# Fitting a minibinder to a DUF86 domain-containing protein

How do you cover a greasy patch that has charges all around it? Our site, on a DUF86 domain-containing protein, mixes nonpolar side chains with arginines, aspartates and a histidine, spread over helices and loops. A binder has to accommodate them all.

Here is the target: MTDEPFPTESLERILTAVETIEASIGTLARKQSVDLETYYADTDTQDIVERRFVKMTEAAIDIGEVLVKHERGAPPASNPKSMRALEQLGVLSGPTAEEMAQAARFRNVLAHTYGDIIDHDMVYDALQDLERYRRFILEVRDYLESIGALKEHGNDR

And here is the starting binder, 91 residues long: SSFKEALRELRELFRGAKENPDDKEFLKKQVSKIIQLLFKIDQNFDKKELKLFDKKIKDDREWLMKFLGDNDDDDGEMKDVLDDLFDEFER

In silico complex, binder last:
Amino acid sequence: MTDEPFPTESLERILTAVETIEASIGTLARKQSVDLETYYADTDTQDIVERRFVKMTEAAIDIGEVLVKHERGAPPASNPKSMRALEQLGVLSGPTAEEMAQAARFRNVLAHTYGDIIDHDMVYDALQDLERYRRFILEVRDYLESIGALKEHGNDR
Amino acid sequence: SSFKEALRELRELFRGAKENPDDKEFLKKQVSKIIQLLFKIDQNFDKKELKLFDKKIKDDREWLMKFLGDNDDDDGEMKDVLDDLFDEFER
């Protein structure tokens, strides 16, 4: 833990990333009602869902990079390891850190899989449970409040 | 069992990659399939089972990581993705 105040630029990056995650949850939640058979036939929905998972998870990783760099003076070794580092720093609970490390691995799978061989069952299953991202946001906000970052910069929830 | 089935599928993907070392596009698809299957195995099996998978595919894993290291000018990201997935099997 450092003695220095939390930088305004870092806080703004985190809050912007939180907004991205919230918007992406909204978009994805609207797609949860599509049944599996329709999902298989609907390449536009597949593209939206895949892109939003990548975007949302990259925003979560960006938060991890900002916080790890602030606390340790260096970026994390990898994206999944950034989520586990947040547990070690007291930002995330163990269960949330594990779920978010899995989310970072999922993002890596999507980014490195050719579209014609992607496992759509795998993506559809991920679409049905967005609660890890909601918990992530909640725990990040709770952490920022606990270190006084939101009060110092006049920010509110 | 689903463990035996997943192991068989994983070994078939590795065999395909080893047998086609000069076909870059096929190899990229095989590695992509391996990555997806490793992710699904991580989600569907417990820590004891993951350690057993790691043990049974140790030679295949070593071959793949060496192959990507030796032949990869610009795909270091794929090696990193595989490193992170295999680390989960060791934990």
């Amino acid at each position: 833990m450092t003695d220095e105040p939390f930088p305004t630029e870092s806080l703004e990056r985190i809050l912007t990333a939180v907004e991205t995650i919230e918007a992406s949850i909204g978009t994805l939640a609207r797609k949860q009602s599509v049944d599996l058979e329709t999902y298989y036939a609907d390449t536009d929905t597949q593209d939206i869902v895949e892109r939003r998972f990548v975007k949302m998870t990259e925003a979560a990783i960006d938060i991890g990079e900002v916080l790890v760099k602030h606390e340790r003076g260096a970026p994390p070794a990898s994206n999944p390891k950034s989520m586990r580092a947040l547990e070690q720093l007291g930002v995330l609970s163990g269960p949330t850190a594990e779920e978010m490390a899995q989310a970072a691995r999922f993002r890596n799978v999507l980014a490195h899989t050719y579209g014609d061989i992607i496992d759509h069952d795998m993506v559809y299953d991920a679409l049905q449970d967005l609660e890890r991202y909601r918990r992530f946001i909640l725990e990040v906000r709770d952490y920022l409040e606990s270190i006084g970052a939101l009060k110092e910069h006049g920010n509110d929830r | 069992s689903s463990f035996k089935e997943a192991l068989r599928e994983l070994r078939e993907l590795f065999r395909g990659a080893k047998e086609n070392p000069d076909d870059k596009e096929f190899l990229k698809k095989q590695v992509s399939k391996i990555i997806q299957l490793l992710f699904k195995i991580d989600q569907n099996f417990d820590k004891k089972e993951l350690k057993l998978f790691d043990k049974k595919i140790k030679d295949d894993r070593e071959w793949l990581m060496k192959f990507l290291g030796d032949n990869d000018d610009d795909d270091g990201e794929m090696k990193d993705v595989l490193d992170d997935l295999f680390d989960e099997f060791e934990r």

Every structure and outcome here is a computed prediction, with no affinity measurement behind it.

The binder presents helices 2 and 4 to the target. All substitutions are in the binder, and we compare each mutant with the parent sequence, meaning the best design so far.

## I35S

After I35S, the binder is predicted to bind tighter. Ile35, in helix 2, rests against target Val109, which serine only grazes. Meanwhile, binder Gln36 reaches Val109 as Phe39 leaves it, and binder Glu77 gains a hydrogen bond to target His112. Perhaps the smaller residue lets its neighbors settle. This mutant becomes the parent sequence.

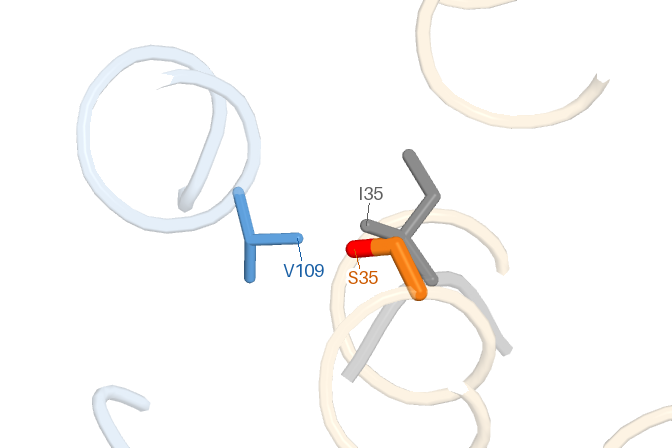
I35S beside target Val109, with the old side chain in gray, the new one in orange and target residues in blue. In every panel, a dashed line is a polar contact in that particular model; some don't hold up in repeat predictions, and the text doesn't count them.

## K29G+L85E

The K29G+L85E variant is expected to bind much less strongly. Glycine in helix 2 gives up most of the lysine's contact with target Ile117. In helix 4, Glu85 forms a salt bridge with target Arg105 but loses the leucine's contact with Val109. Lost nonpolar contact or a helix loosened by glycine could be responsible, and we cannot separate the substitutions.

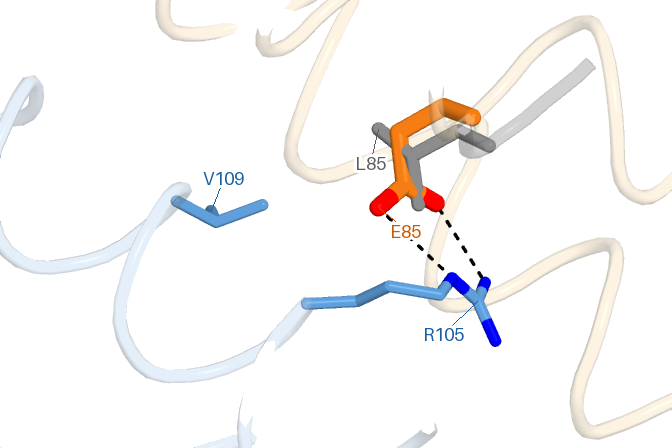
L85E with target Arg105 and Val109.

## L85R

Once L85R is introduced, the binder is predicted to become far weaker. Arginine still lies against target Arg105 but loses Val109, and binder Ser32 loses its hydrogen bond to the target His112 backbone. Both charged replacements give up Val109, suggesting that this position needs a nonpolar side chain.

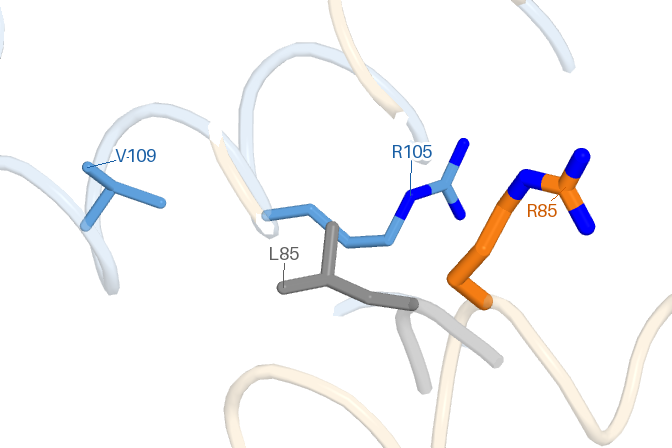
L85R with target Arg105 and Val109.

## S32N+D84S

Our calculations indicate that S32N+D84S strongly disfavors complex formation. In helix 2, Asn32 touches target Thr113 and Ile117 but lacks the serine's hydrogen bond to the His112 backbone. In helix 4, Ser84 loses the aspartate's bond to target Ser78 and hardly reaches Pro80. Either loss could matter.

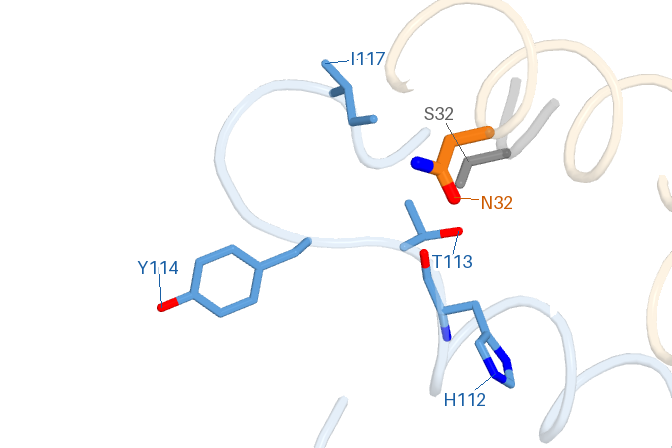
S32N with target His112, Thr113, Tyr114 and Ile117.

## Q36D

For Q36D, the model expects binding to fall sharply. Gln36, in helix 2, nestles among target Val109, Thr113, Ile118 and Met122 and hydrogen bonds to the backbone of Ile117 and Asp119. Aspartate trades all that for a bond to Thr113. It is probably too short, and it cannot donate hydrogen bonds as an amide does.

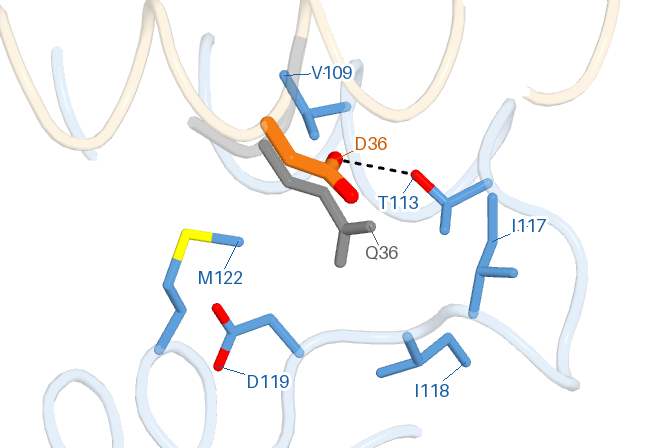
Q36D with target Val109, Thr113, Ile117, Ile118, Asp119 and Met122.

## D42E+K56E

After D42E+K56E, the binder is predicted to bind tighter. Glu42, in helix 2, keeps the aspartate's salt bridge to target Arg105, and binder Ser35 now sits against Val109. Position 56, in helix 3, has no lasting target contact with either residue. Glutamate's longer reach or greater helix propensity might help at 42, but neither substitution is tested alone. We carry both into the parent sequence.

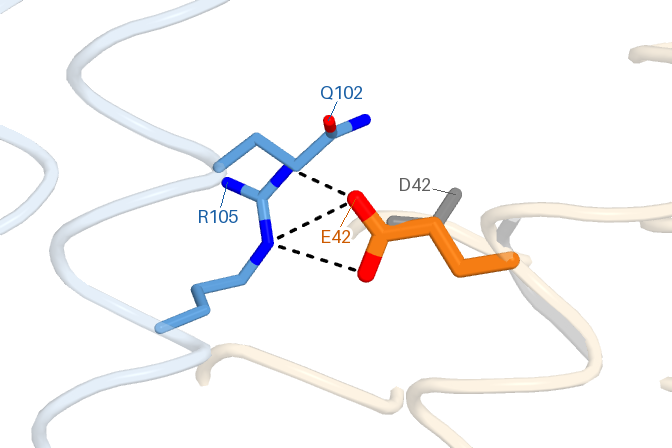
D42E with target Gln102 and Arg105.

## F39Q

The F39Q variant is expected to bind far less strongly. In helix 2, the Phe39 ring lies among target Gln102, Arg105, Phe106 and Met122. Glutamine keeps only Phe106 and Met122, and neighboring binder residues lose contacts too. A flexible amide seems a poor replacement for that broad nonpolar surface.

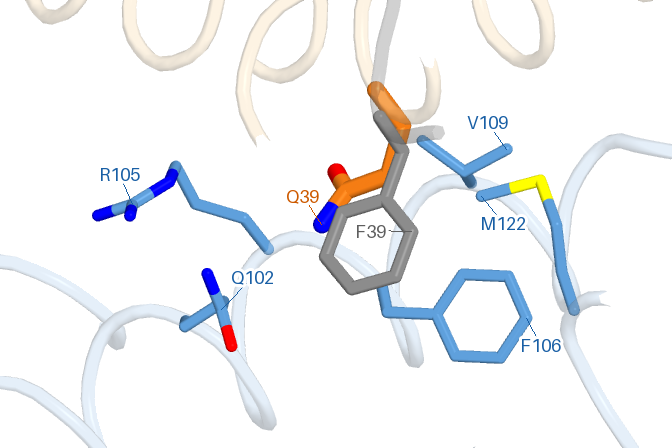
F39Q with target Gln102, Arg105, Phe106, Val109 and Met122.

## K28R+E42I

Once K28R+E42I is introduced, the binder becomes weaker in our predictions. Arg28, in helix 2, touches target Tyr114 as lysine does. Ile42 cannot form the salt bridge with target Arg105 and scarcely meets it. That loss is the natural suspect, although the pair leaves it unproven.

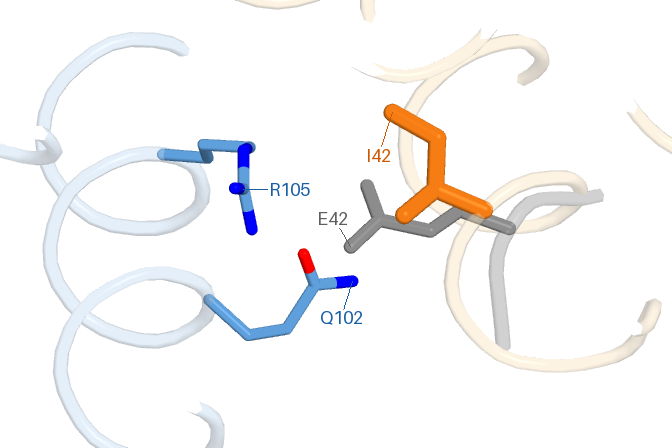
E42I with target Gln102 and Arg105.

## E77K

Our calculations indicate that E77K is roughly neutral toward complex formation. In helix 4, lysine stays against target His112 without the glutamate's hydrogen bond. Binder Lys29 also loses its salt bridge to target Asp116. Neither interaction appears essential, and the parent sequence keeps Glu77.

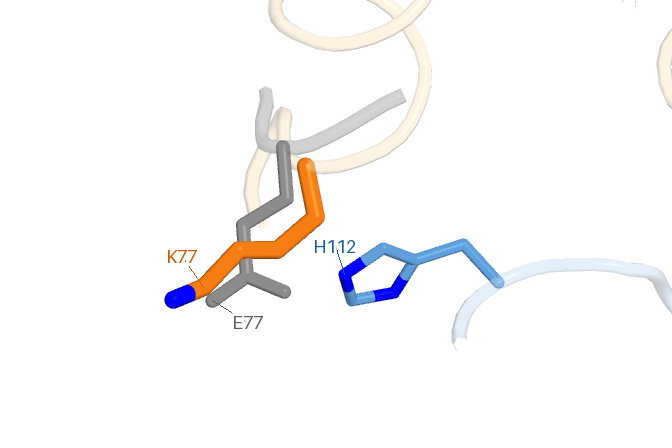
E77K with target His112.

## E12K

For E12K, the model expects binding to hold. Neither residue makes sustained target contact from this spot in helix 1, which may be why reversing the charge matters so little. The parent sequence stays as it is.

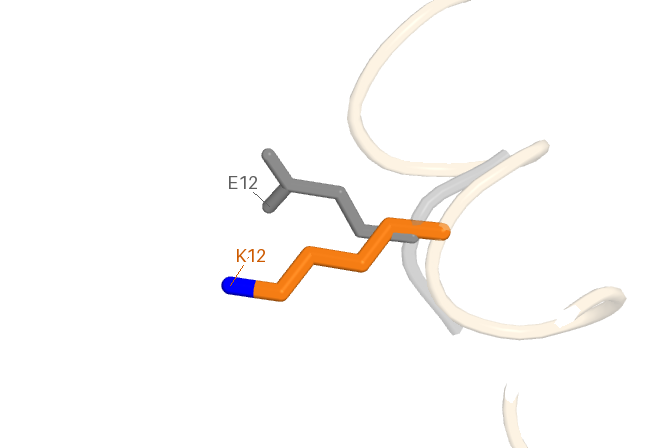
E12K, with no target residue near enough to be drawn.

## S35I+M78S

After S35I+M78S, the binder is predicted to bind much more loosely. Ile35 touches target Val109 as serine does, but binder Val81 loses Val109 and Gln36 loses target Thr113. In helix 4, binder Ser78 gives up most of the methionine's contact with target His112. Our earlier result makes isoleucine a suspect, but removing methionine may contribute too.

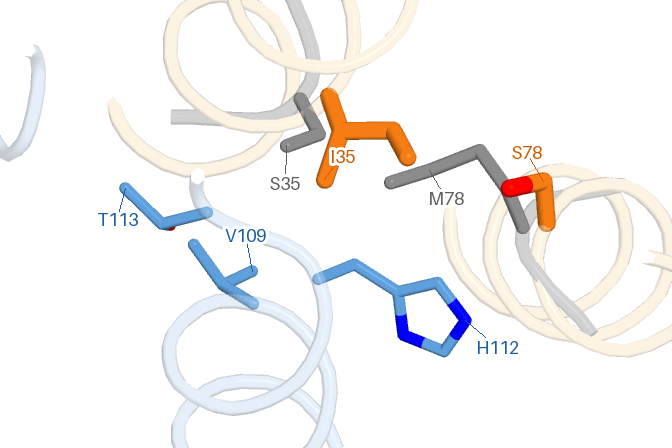
S35I+M78S with target Val109, His112 and Thr113.

## L85R on the updated parent sequence

With Glu42 and Glu56 in place, the L85R variant is again expected to bind much less strongly. Arginine loses target Val109 and brings its positive charge close to target Arg105. Binder Glu77 gains a salt bridge to target Arg107, which apparently does not make up for the lost contact and likely repulsion.

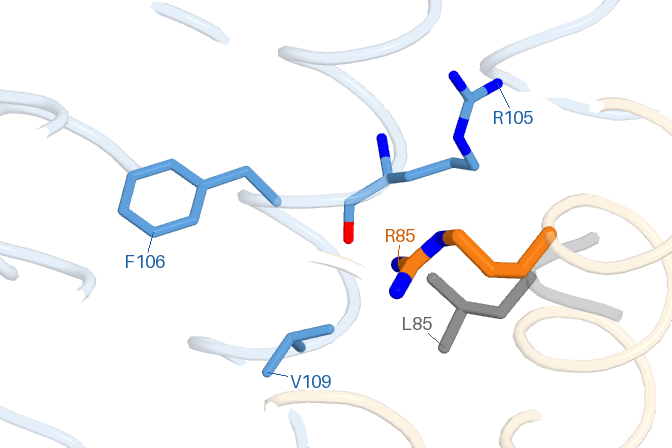
L85R with target Arg105, Phe106 and Val109.

## K29F

Once K29F is introduced, the binder is predicted to be neither tighter nor weaker. Phenylalanine keeps the lysine's contact with target Ile117 but loses Tyr114 and the salt bridge to Asp116. That bridge again looks dispensable, though we retain Lys29.

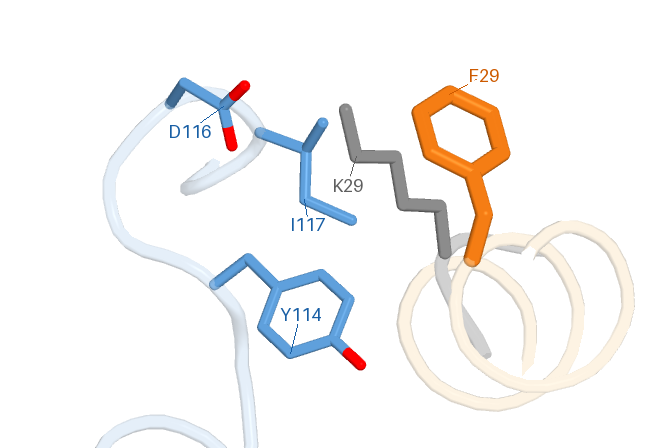
K29F with target Tyr114, Asp116 and Ile117.

## K33N

Our calculations indicate that K33N disfavors complex formation. Lys33, in helix 2, lies along target Ile117, which the shorter asparagine only brushes. Binder Ser32 also switches its hydrogen bond from the backbone of target His112 to that of Tyr114. Lysine's hydrocarbon stem may help hold this loop in place.

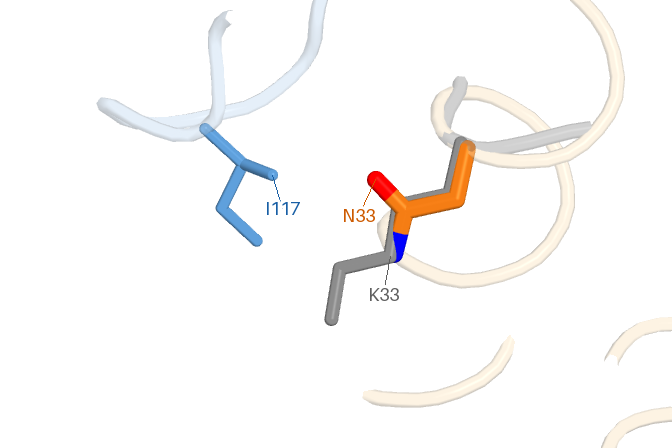
K33N with target Ile117.

## S35Y

For S35Y, the model expects binding to fall steeply. Tyrosine keeps target Val109, reaches Asn108 and hydrogen bonds to the Arg105 backbone. Yet binder Gln36, Val81 and Asp84 all lose contacts. As with isoleucine, extra bulk here seems to cost the neighbors their fit.

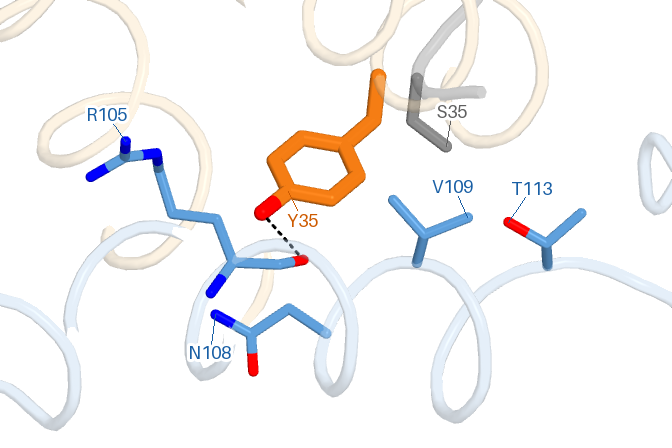
S35Y with target Arg105, Asn108, Val109 and Thr113.

## V81Y

After V81Y, the binder is predicted to bind far more loosely. Val81, in helix 4, fits against target Asn108, Val109 and His112. Tyrosine loses His112, while over in helix 2, binder Phe39 loses its contact with target Gln102 and Gln43 its hydrogen bond there. The ring may be large enough to shift the whole binder.

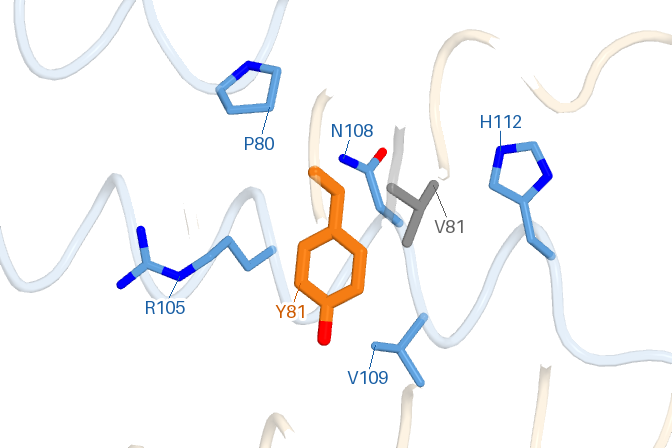
V81Y with target Pro80, Arg105, Asn108, Val109 and His112.

## K29Y

The K29Y variant is expected to bind about as strongly as the parent sequence. Tyrosine preserves the contacts with target Tyr114 and Ile117 and drops the Asp116 salt bridge. As with phenylalanine, a ring seems an adequate stand-in but brings no gain, so lysine stays.

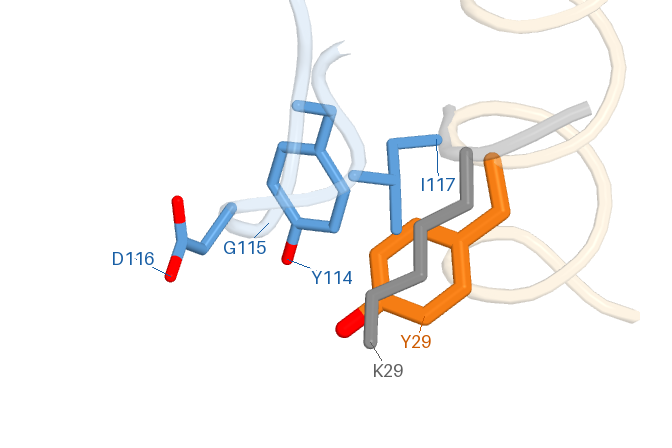
K29Y with target Tyr114, Asp116 and Ile117.

## K40E

Once K40E is introduced, the binder is expected to become weaker. Lys40, in helix 2, touches target Met122 and forms a salt bridge with Asp119. Glutamate loses both and puts a negative charge beside that aspartate, plausibly turning attraction into repulsion.

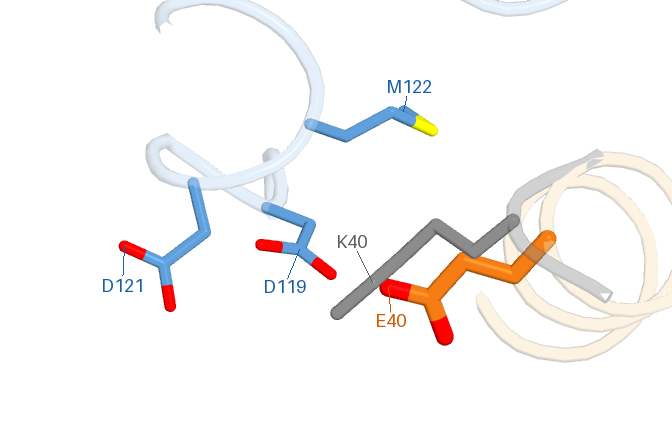
K40E with target Asp119, Asp121 and Met122.

## What this target wants

The best design carries I35S+D42E+K56E. It is predicted to bind far better than the starting binder, with a confidently modelled interface.

Here is its sequence: SSFKEALRELRELFRGAKENPDDKEFLKKQVSKISQLLFKIEQNFDKKELKLFDKEIKDDREWLMKFLGDNDDDDGEMKDVLDDLFDEFER

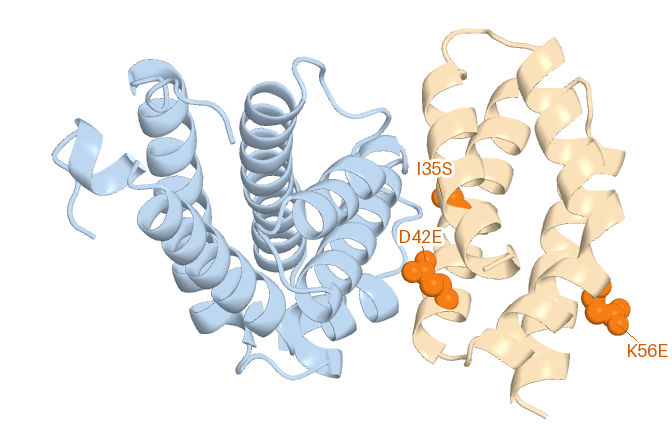
The final complex, with the target in pale blue, the binder in pale orange and side chains that differ from the start as orange spheres.

At the center, the predictions favor binder Phe39 against target Phe106 and Met122, with Gln36 reaching the target's loop backbone. Around target Val109, they favor a close fit from the binder: small Ser35, compact Val81 and nonpolar Leu85.

Around that center, they favor binder Lys40 facing target Asp119 and the long stem of Lys33 along Ile117. Paired substitutions suggest, less firmly, keeping an acid at binder position 42 for target Arg105, along with binder Ser32, Met78 and Asp84. Binder positions 12, 29 and 77 tolerate the single substitutions tried.

The predictions argue against bulk at binder positions 35 and 81, charge at 85, shorter side chains at 33 and 36, losing the ring at 39, and an acid at 40. A new hydrogen bond or salt bridge seems to be worth little here if it disturbs the surrounding fit.